# Editing a minibinder against uridine phosphorylase

One arginine on a helix of uridine phosphorylase sits among a crowd of binder side chains. Our starting minibinder, 64 residues long, meets it with both aromatic rings and acidic groups. All structures here are predicted, and every outcome is computed from the modelled interface rather than measured.

Target: MAAQVRFTPEMFINYFVKQRNISVEEIGVAPTVIGSWSGGLIRSLVKATGATVSEHWLYGTNRPLYTGRVHGKPVSFICFPVGAPGTIMMMEEMIACGAKTFIGVGFAGSLQPHIPIGSFIIPTHCIAEEGTSKHYTEAGEVEMKPSTRLLDKLTKTCRQAGRKYFTGLQWTTDAIYQEYIDKIERYREQGVLGVDMETSAMYALGQLRNVEVCNLLVVSDEVWHNWNPGFHGDALQEAVQAAQKVVLQTIS

Starting binder: MFEFYEDANFQDEDEVEFMATYFKALFKTGYVSEEEKKEIRAEIREFIKDKGGDMSLVDKYFNF

The predicted pose of the binder on its target:
Amino acid sequence: MAAQVRFTPEMFINYFVKQRNISVEEIGVAPTVIGSWSGGLIRSLVKATGATVSEHWLYGTNRPLYTGRVHGKPVSFICFPVGAPGTIMMMEEMIACGAKTFIGVGFAGSLQPHIPIGSFIIPTHCIAEEGTSKHYTEAGEVEMKPSTRLLDKLTKTCRQAGRKYFTGLQWTTDAIYQEYIDKIERYREQGVLGVDMETSAMYALGQLRNVEVCNLLVVSDEVWHNWNPGFHGDALQEAVQAAQKVVLQTIS
Amino acid sequence: MFEFYEDANFQDEDEVEFMATYFKALFKTGYVSEEEKKEIRAEIREFIKDKGGDMSLVDKYFNF
Repeated sequence: MAAQVRFTPEMFINYFVKQRNISVEEIGVAPTVIGSWSGGLIRSLVKATGATVSEHWLYGTNRPLYTGRVHGKPVSFICFPVGAPGTIMMMEEMIACGAKTFIGVGFAGSLQPHIPIGSFIIPTHCIAEEGTSKHYTEAGEVEMKPSTRLLDKLTKTCRQAGRKYFTGLQWTTDAIYQEYIDKIERYREQGVLGVDMETSAMYALGQLRNVEVCNLLVVSDEVWHNWNPGFHGDALQEAVQAAQKVVLQTIS
Repeated sequence: MFEFYEDANFQDEDEVEFMATYFKALFKTGYVSEEEKKEIRAEIREFIKDKGGDMSLVDKYFNF
């Protein structure tokens, strides 16, 4: 017997639109969503595409939704809250508004010496150490994997752009300041490419809700030996610009 | 209130203009009272000032 939840994102959206006397379509979420955790990355994408603010969006001034057209297709741009709980909450609400495809573009720490700052990681498998993904994998017996279609398009686009990218195992954690040295060493030895805070839960959600999800993560720091930050280096800035172009080309 | 702009460089004219464009659209929606607009204008100036922004750009673009 399937377990029932008390409260769904559809119930919330229905309440929201009734309170405002609008339709769900007027909220303005496009079927394809590009999301990030960097405001600057989203602002740059909005400027590059001419996307405009959606007037009826749920989270207004804090997390504005922008919608425009990329190669004639409607696309929404959003800056998610950091961390799996907030990202998944907002994705669920966007899915209830009609979103069907999500590409996340953001950052990861590298666990591998051969994956330097500015490299791209496109996770294909996940180790979940955050509290959100288990609620989704248990509900539908789904795996934490990306859309095969999006993965193929992203990797093809990276190759066409001449960008160094890596696919493989990603570690997702909700406790970045509790990354113990011996754990990092074990994960490195297991072949884990990078660490982030959202990917495992996003992939579980996509599988459970039958929506397409794939993430493109730019290596912003190295954690495999000593912590080596690259947050303000020229190599990272150039990689972020390339990632923006890759994501826009992928949805074309 | 301004989390989306935490990594913005407010010495950059394009960044100030980007932020102003959003609030100009918001103030036209009717969802924000005149009292709320006053509060938001003051909060915007303080936020940009605290981040070391160019206040002449604020005067230029937040003229509403």

That arginine is the target's Arg43, and nearby runs a target loop carrying Thr61 and Pro64. Each mutant below edits the binder, starting from the best design so far, and is compared with that design.

## 1. L26K

Q: Binder Leu26, in the first helix, only grazes target Thr61. What does L26K do?

A: Predicted affinity rises sharply, and the edit is carried forward. Lys26 also just brushes Thr61, so the contacts do not explain the gain.

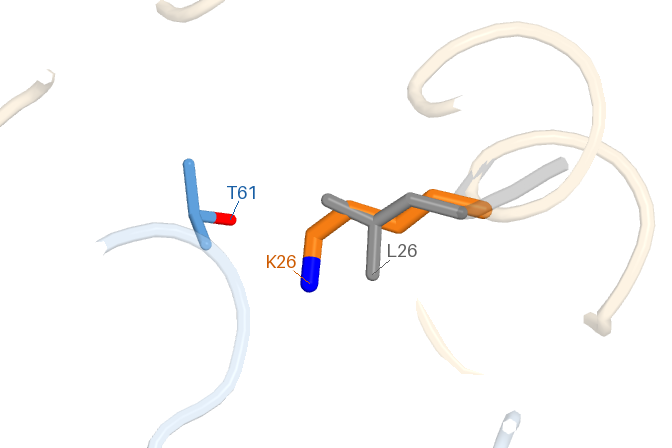
L26K beside target Thr61, with the old side chain gray, the new one orange and the target blue. Throughout, dashed lines are the polar contacts of just the one model drawn; the text follows the consensus of the predictions, so the two can differ.

## 2. F4V

Q: Binder Phe4, in a loop, nestles against target Gly39, Ile42, Arg43, Pro64, Tyr66 and Cys79, while its backbone hydrogen-bonds to Arg43 and Asn62. How does F4V fare?

A: The predicted loss is large, and no reliable pose emerges. Valine is probably too short to fill the ring's pocket.

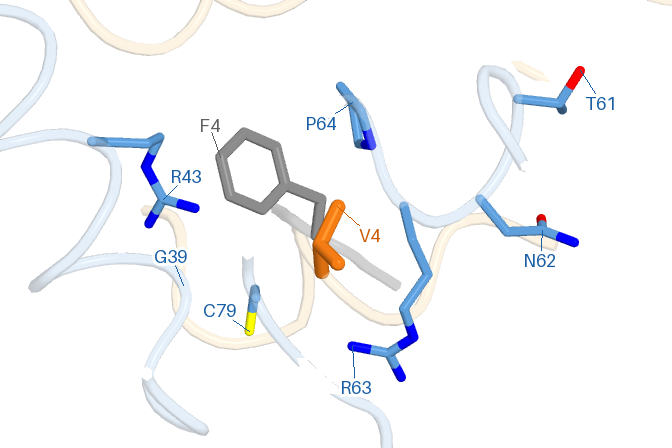
F4V among target residues including Gly39, Arg43 and Pro64.

## 3. F4I

Q: F4I puts isoleucine where Phe4 lies between the target's helix and loop. What follows?

A: This mutant is predicted to bind far more weakly, with no dependable placement. Hydrophobicity alone seems insufficient, since a branched chain cannot copy a broad, flat ring.

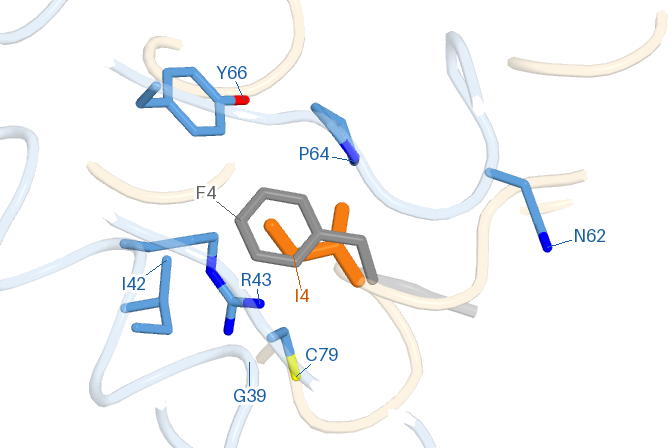
F4I with target residues including Ile42, Tyr66 and Cys79.

## 4. F4Y, E35D and S56E

Q: F4Y adds a hydroxyl to the pocket ring, while E35D and S56E alter second- and third-helix residues without lasting target contacts. What is their joint effect?

A: Predicted affinity falls steeply, and the pose becomes uncertain. The pocket edit is the natural suspect, but this mutant cannot separate the three.

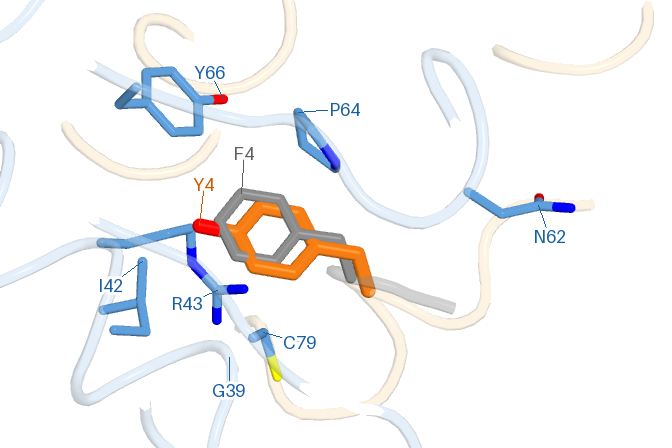
F4Y near target Arg43, Pro64 and Tyr66.

## 5. F23L

Q: Binder Phe23, in the first helix, rests on target Thr61. What happens with F23L?

A: The edit is computed to be highly unfavorable, leaving no trustworthy pose. Leucine may cover the threonine less well, or alter the binder's own packing.

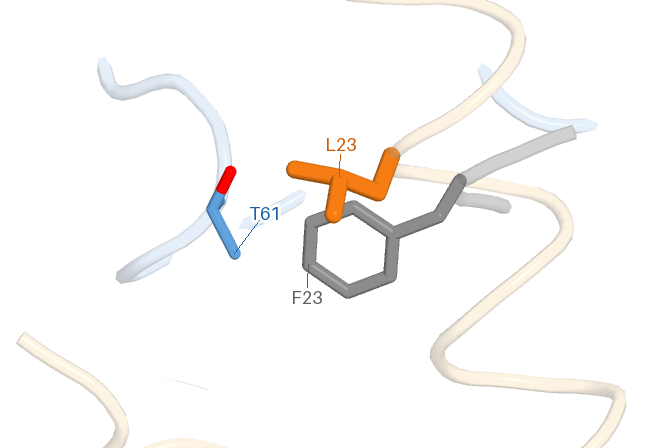
F23L next to target Thr61.

## 6. A8L

Q: Binder Ala8, in a loop, lightly touches target Arg43. How does the larger side chain of A8L do?

A: It brings a large predicted loss, and the binder cannot be placed reliably. Leucine's branched end may fit poorly beside the arginine.

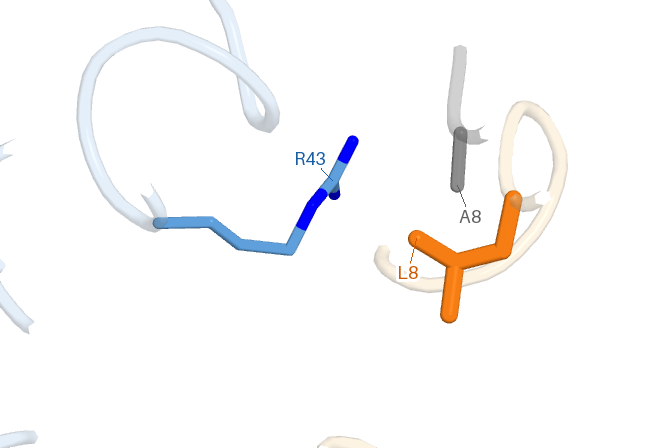
A8L beside target Arg43.

## 7. F4Y

Q: Binder Phe4 has target Ile42, Pro64 and Cys79 among its pocket neighbors. What does F4Y do alone?

A: Predicted affinity falls sharply, again without a credible pose, so this edit could account for mutant 4. The pocket probably lacks room or a hydrogen-bond partner for the hydroxyl.

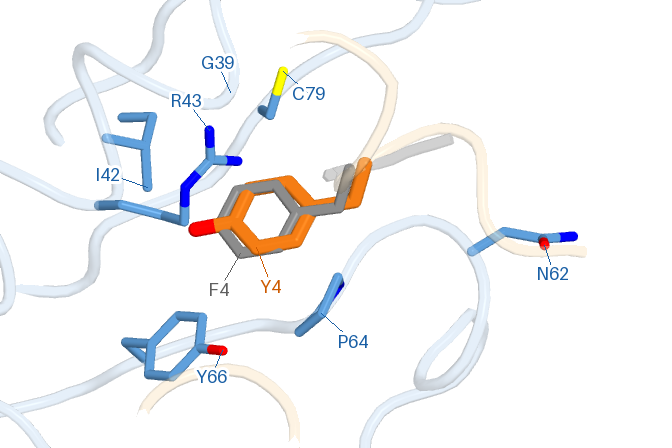
F4Y with target residues including Ile42, Pro64 and Cys79.

## 8. Y22H

Q: Binder Tyr22, in the first helix, lies against target Val53, Thr61 and Pro64 and hydrogen-bonds to Thr61. What comes of Y22H?

A: The mutant is predicted to bind much more tightly and becomes the best design so far. His22 still touches Pro64 and hydrogen-bonds to the backbone of target Gly60. Binder Tyr31 also picks up packing against target Arg20 and a hydrogen bond to target His56. The smaller ring may let the helix settle more comfortably.

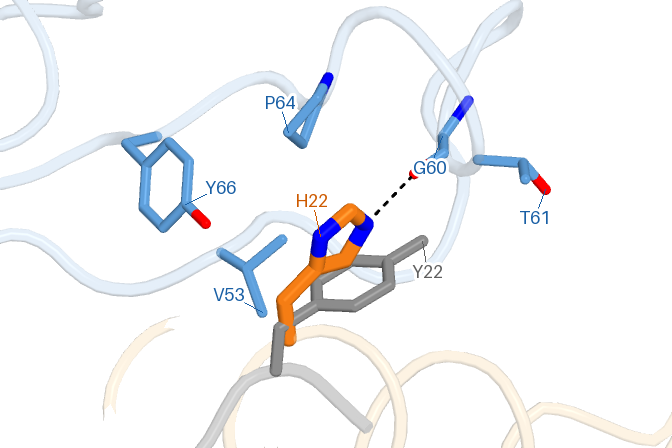
Y22H near target Gly60, Thr61 and Pro64.

## 9. A8M, H22D and T29S

Q: Binder Ala8 grazes target Arg43, His22 meets target Gly60 and Pro64, and Thr29, in the first helix, leans on target Glu55. What do A8M, H22D and T29S do together?

A: They give a predicted gain, and all three are kept. Met8 lies against Arg43, Asp22 touches and hydrogen-bonds to target Tyr66, and Ser29 stays on Glu55. Binder Phe4, Tyr5 and Asp7 lose packing against target Ile42, Arg43 and Gly39, respectively. Flexible, unbranched methionine may follow the arginine where leucine could not, but no single edit can be credited.

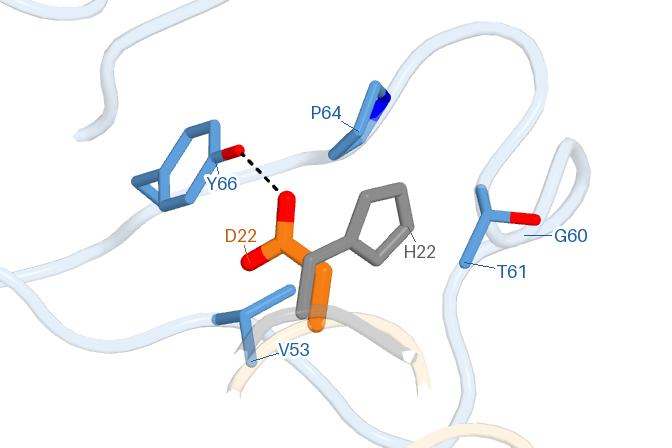
H22D near target Thr61, Pro64 and Tyr66.

## 10. E43Q

Q: The binder's own Glu43, in the second helix, has no persistent target contact. Does removing its charge with E43Q matter?

A: Predicted affinity is essentially unchanged, and the edit is not kept. Glutamine makes no lasting contact either, which probably explains the indifference.

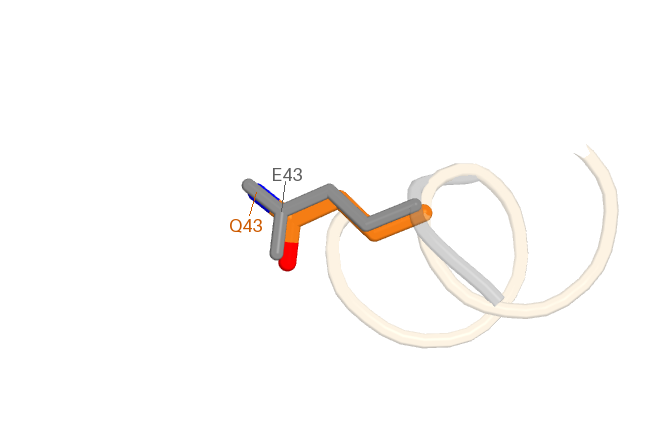
E43Q, with no target residue near enough to draw.

## 11. M1Y, D7L and F23T

Q: In the binder's opening loop, Met1 brushes target Asn62 and Asp7 forms a salt bridge with target Arg43, while helical Phe23 covers target Thr61. How do M1Y, D7L and F23T fare?

A: The combination is computed to be strongly unfavorable, with no reliable pose. Losing the charge pair or the ring could each hurt, though their shares are unknown.

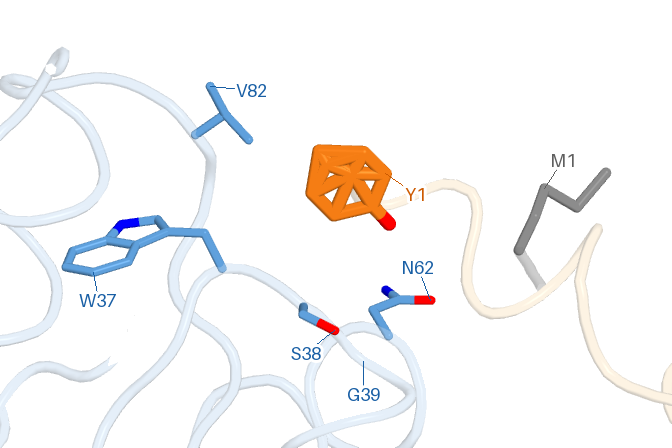
M1Y laid onto the earlier design's pose, near target Trp37, Ser38 and Asn62.

## 12. Y5F, D22T and K26R

Q: Binder Tyr5, in the opening loop, skims target Thr61 and Pro64, Asp22 hydrogen-bonds to target Tyr66, and Lys26 now rests on Thr61. What about Y5F, D22T and K26R?

A: A large predicted loss follows. Phe5 touches the target only lightly, Thr22 keeps the Tyr66 bond and lies against Thr61 and Pro64, and Arg26 stays on Thr61. Binder Tyr31 trades its hydrogen bond to target His56 for one to the backbone of target Arg20. That shift may contribute, but cannot be traced to one edit.

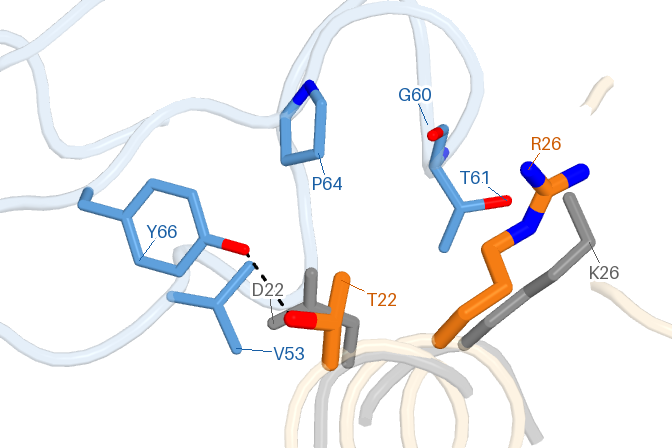
D22T and K26R near target Thr61, Pro64 and Tyr66.

## 13. Y5M

Q: Binder Tyr5 makes only glancing contact with target Thr61 and Pro64. What does Y5M change?

A: Predicted affinity falls a long way, and the pose is unresolved. Such light contacts do not explain this, though the ring might help shape the loop carrying binder Phe4.

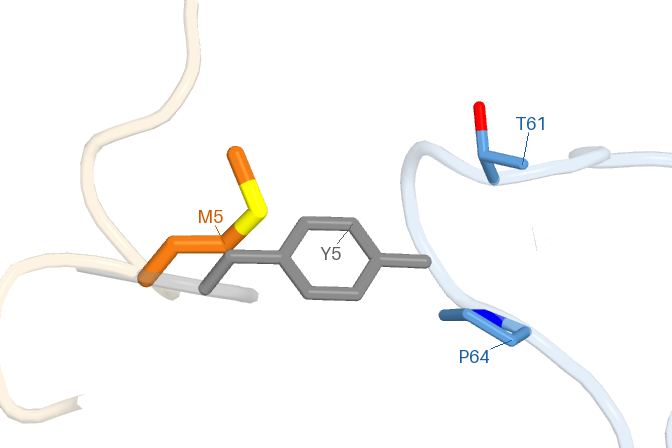
Y5M laid onto the earlier design's pose, beside target Thr61 and Pro64.

## 14. M8Y

Q: Binder Met8 lies against target Arg43. How does an aromatic ring, through M8Y, do there?

A: The mutant is predicted to bind much more weakly. Tyr8 still meets Arg43, but binder Phe4 loses its packing against target Gly39 and Arg43 and its backbone bond to that arginine. The bulky ring seems to unseat Phe4, outweighing a new salt bridge between binder Asp14 and target Lys47.

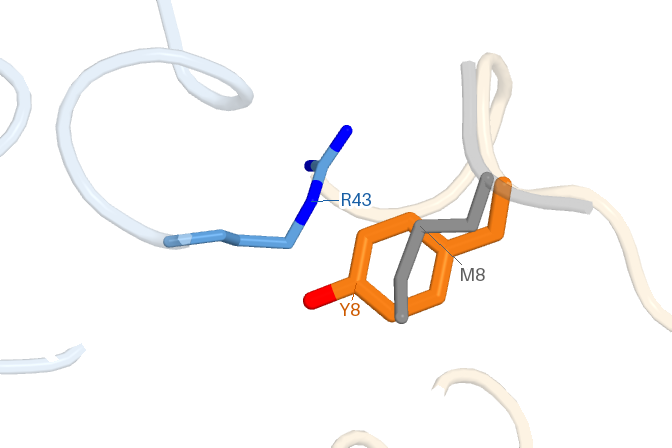
M8Y beside target Arg43.

## 15. Y31Q

Q: Binder Tyr31, in the loop after the first helix, presses against target Arg20 and His56 and hydrogen-bonds to the histidine. What is the effect of Y31Q?

A: It is computed to be very unfavorable. Gln31 touches and hydrogen-bonds to Arg20 but lets go of His56, suggesting that tyrosine's value lies in spanning both.

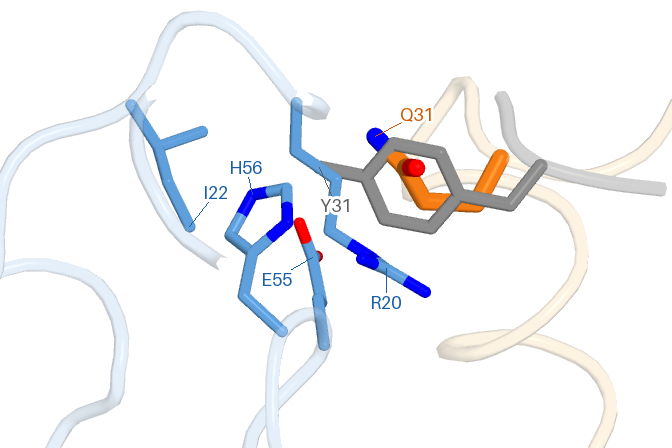
Y31Q with target Arg20, Ile22, Glu55 and His56.

## 16. M8F, S29N and Y31K

Q: Binder Met8 contacts target Arg43, Ser29 sits on target Glu55, and Tyr31 bridges target Arg20 and His56. Where do M8F, S29N and Y31K lead?

A: They produce a large predicted loss. Phe8 stays on Arg43 and Asn29 adds a hydrogen bond to Glu55, but Lys31 holds no steady contact, perhaps repelled by Arg20. The binder's opening loop gains backbone bonds to target Thr61 and Asn62, yet its Phe4 loses the one to Arg43. Binder Glu15 also loses a salt bridge to target Lys47, so several causes are plausible.

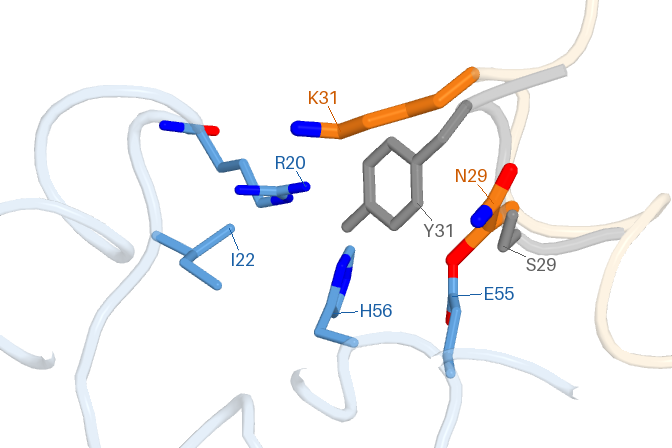
Y31K and S29N near target Arg20, Glu55 and His56, with the old binder laid onto the new pose.

## 17. F4V, Y5V and Y31I

Q: Binder Phe4 fills the pocket, Tyr5 skims target Thr61 and Pro64, and Tyr31 meets target Arg20 and His56. What happens when F4V, Y5V and Y31I swap these rings for branched chains?

A: Predicted affinity falls heavily, and no convincing pose remains. F4V was already costly alone, so the other edits' effects cannot be read here.

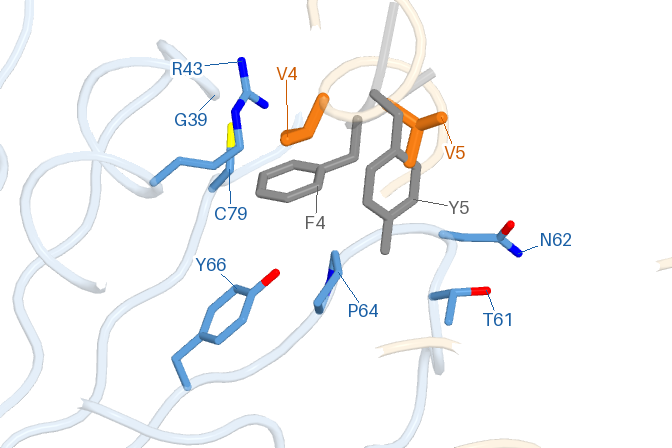
F4V and Y5V laid onto the earlier design's pose, near target Arg43, Thr61 and Pro64.

## 18. K26Y

Q: Binder Lys26 rests against target Thr61. What does K26Y bring?

A: Predicted affinity holds about level, so lysine stays. Tyr26 touches target Gly60 as well as Thr61, but extra coverage here apparently adds little.

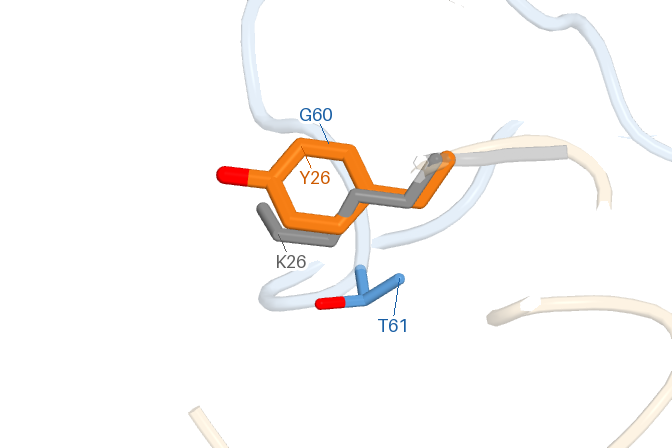
K26Y beside target Gly60 and Thr61.

## The resulting design

The overall best is mutant 9, which differs from the start by A8M, Y22D, L26K and T29S and is predicted to bind far more tightly.

Final binder: MFEFYEDMNFQDEDEVEFMATDFKAKFKSGYVSEEEKKEIRAEIREFIKDKGGDMSLVDKYFNF

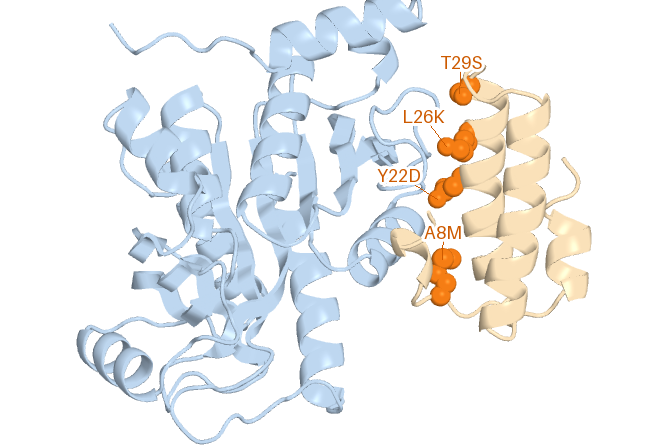
The whole final complex, with the target pale blue, the binder pale orange and side chains that differ from the start as orange spheres.

## What this target wants

The predictions favor phenylalanine at binder position 4, in the pocket formed by target Gly39, Arg43, Pro64, Tyr66 and Cys79. They also favor binder Phe23 on target Thr61, Tyr31 spanning target Arg20 and His56, and Tyr5 despite its light contacts.

Along the target helix, the preferred design pairs binder Asp7 with Arg43 and Glu15 with Lys47, while binder Met8 and Phe18 lie against the arginine. Glu15 and Phe18 were never edited, so their importance is inferred from contacts alone. Binder position 22 appears to suit a polar residue smaller than tyrosine, such as histidine or aspartate, although threonine was part of an unfavorable combination. At position 26, lysine and tyrosine do about equally well.

The predictions argue against valine, isoleucine or tyrosine at binder position 4, leucine or aromatic rings at 8, and giving up the rings at 5, 23 or 31.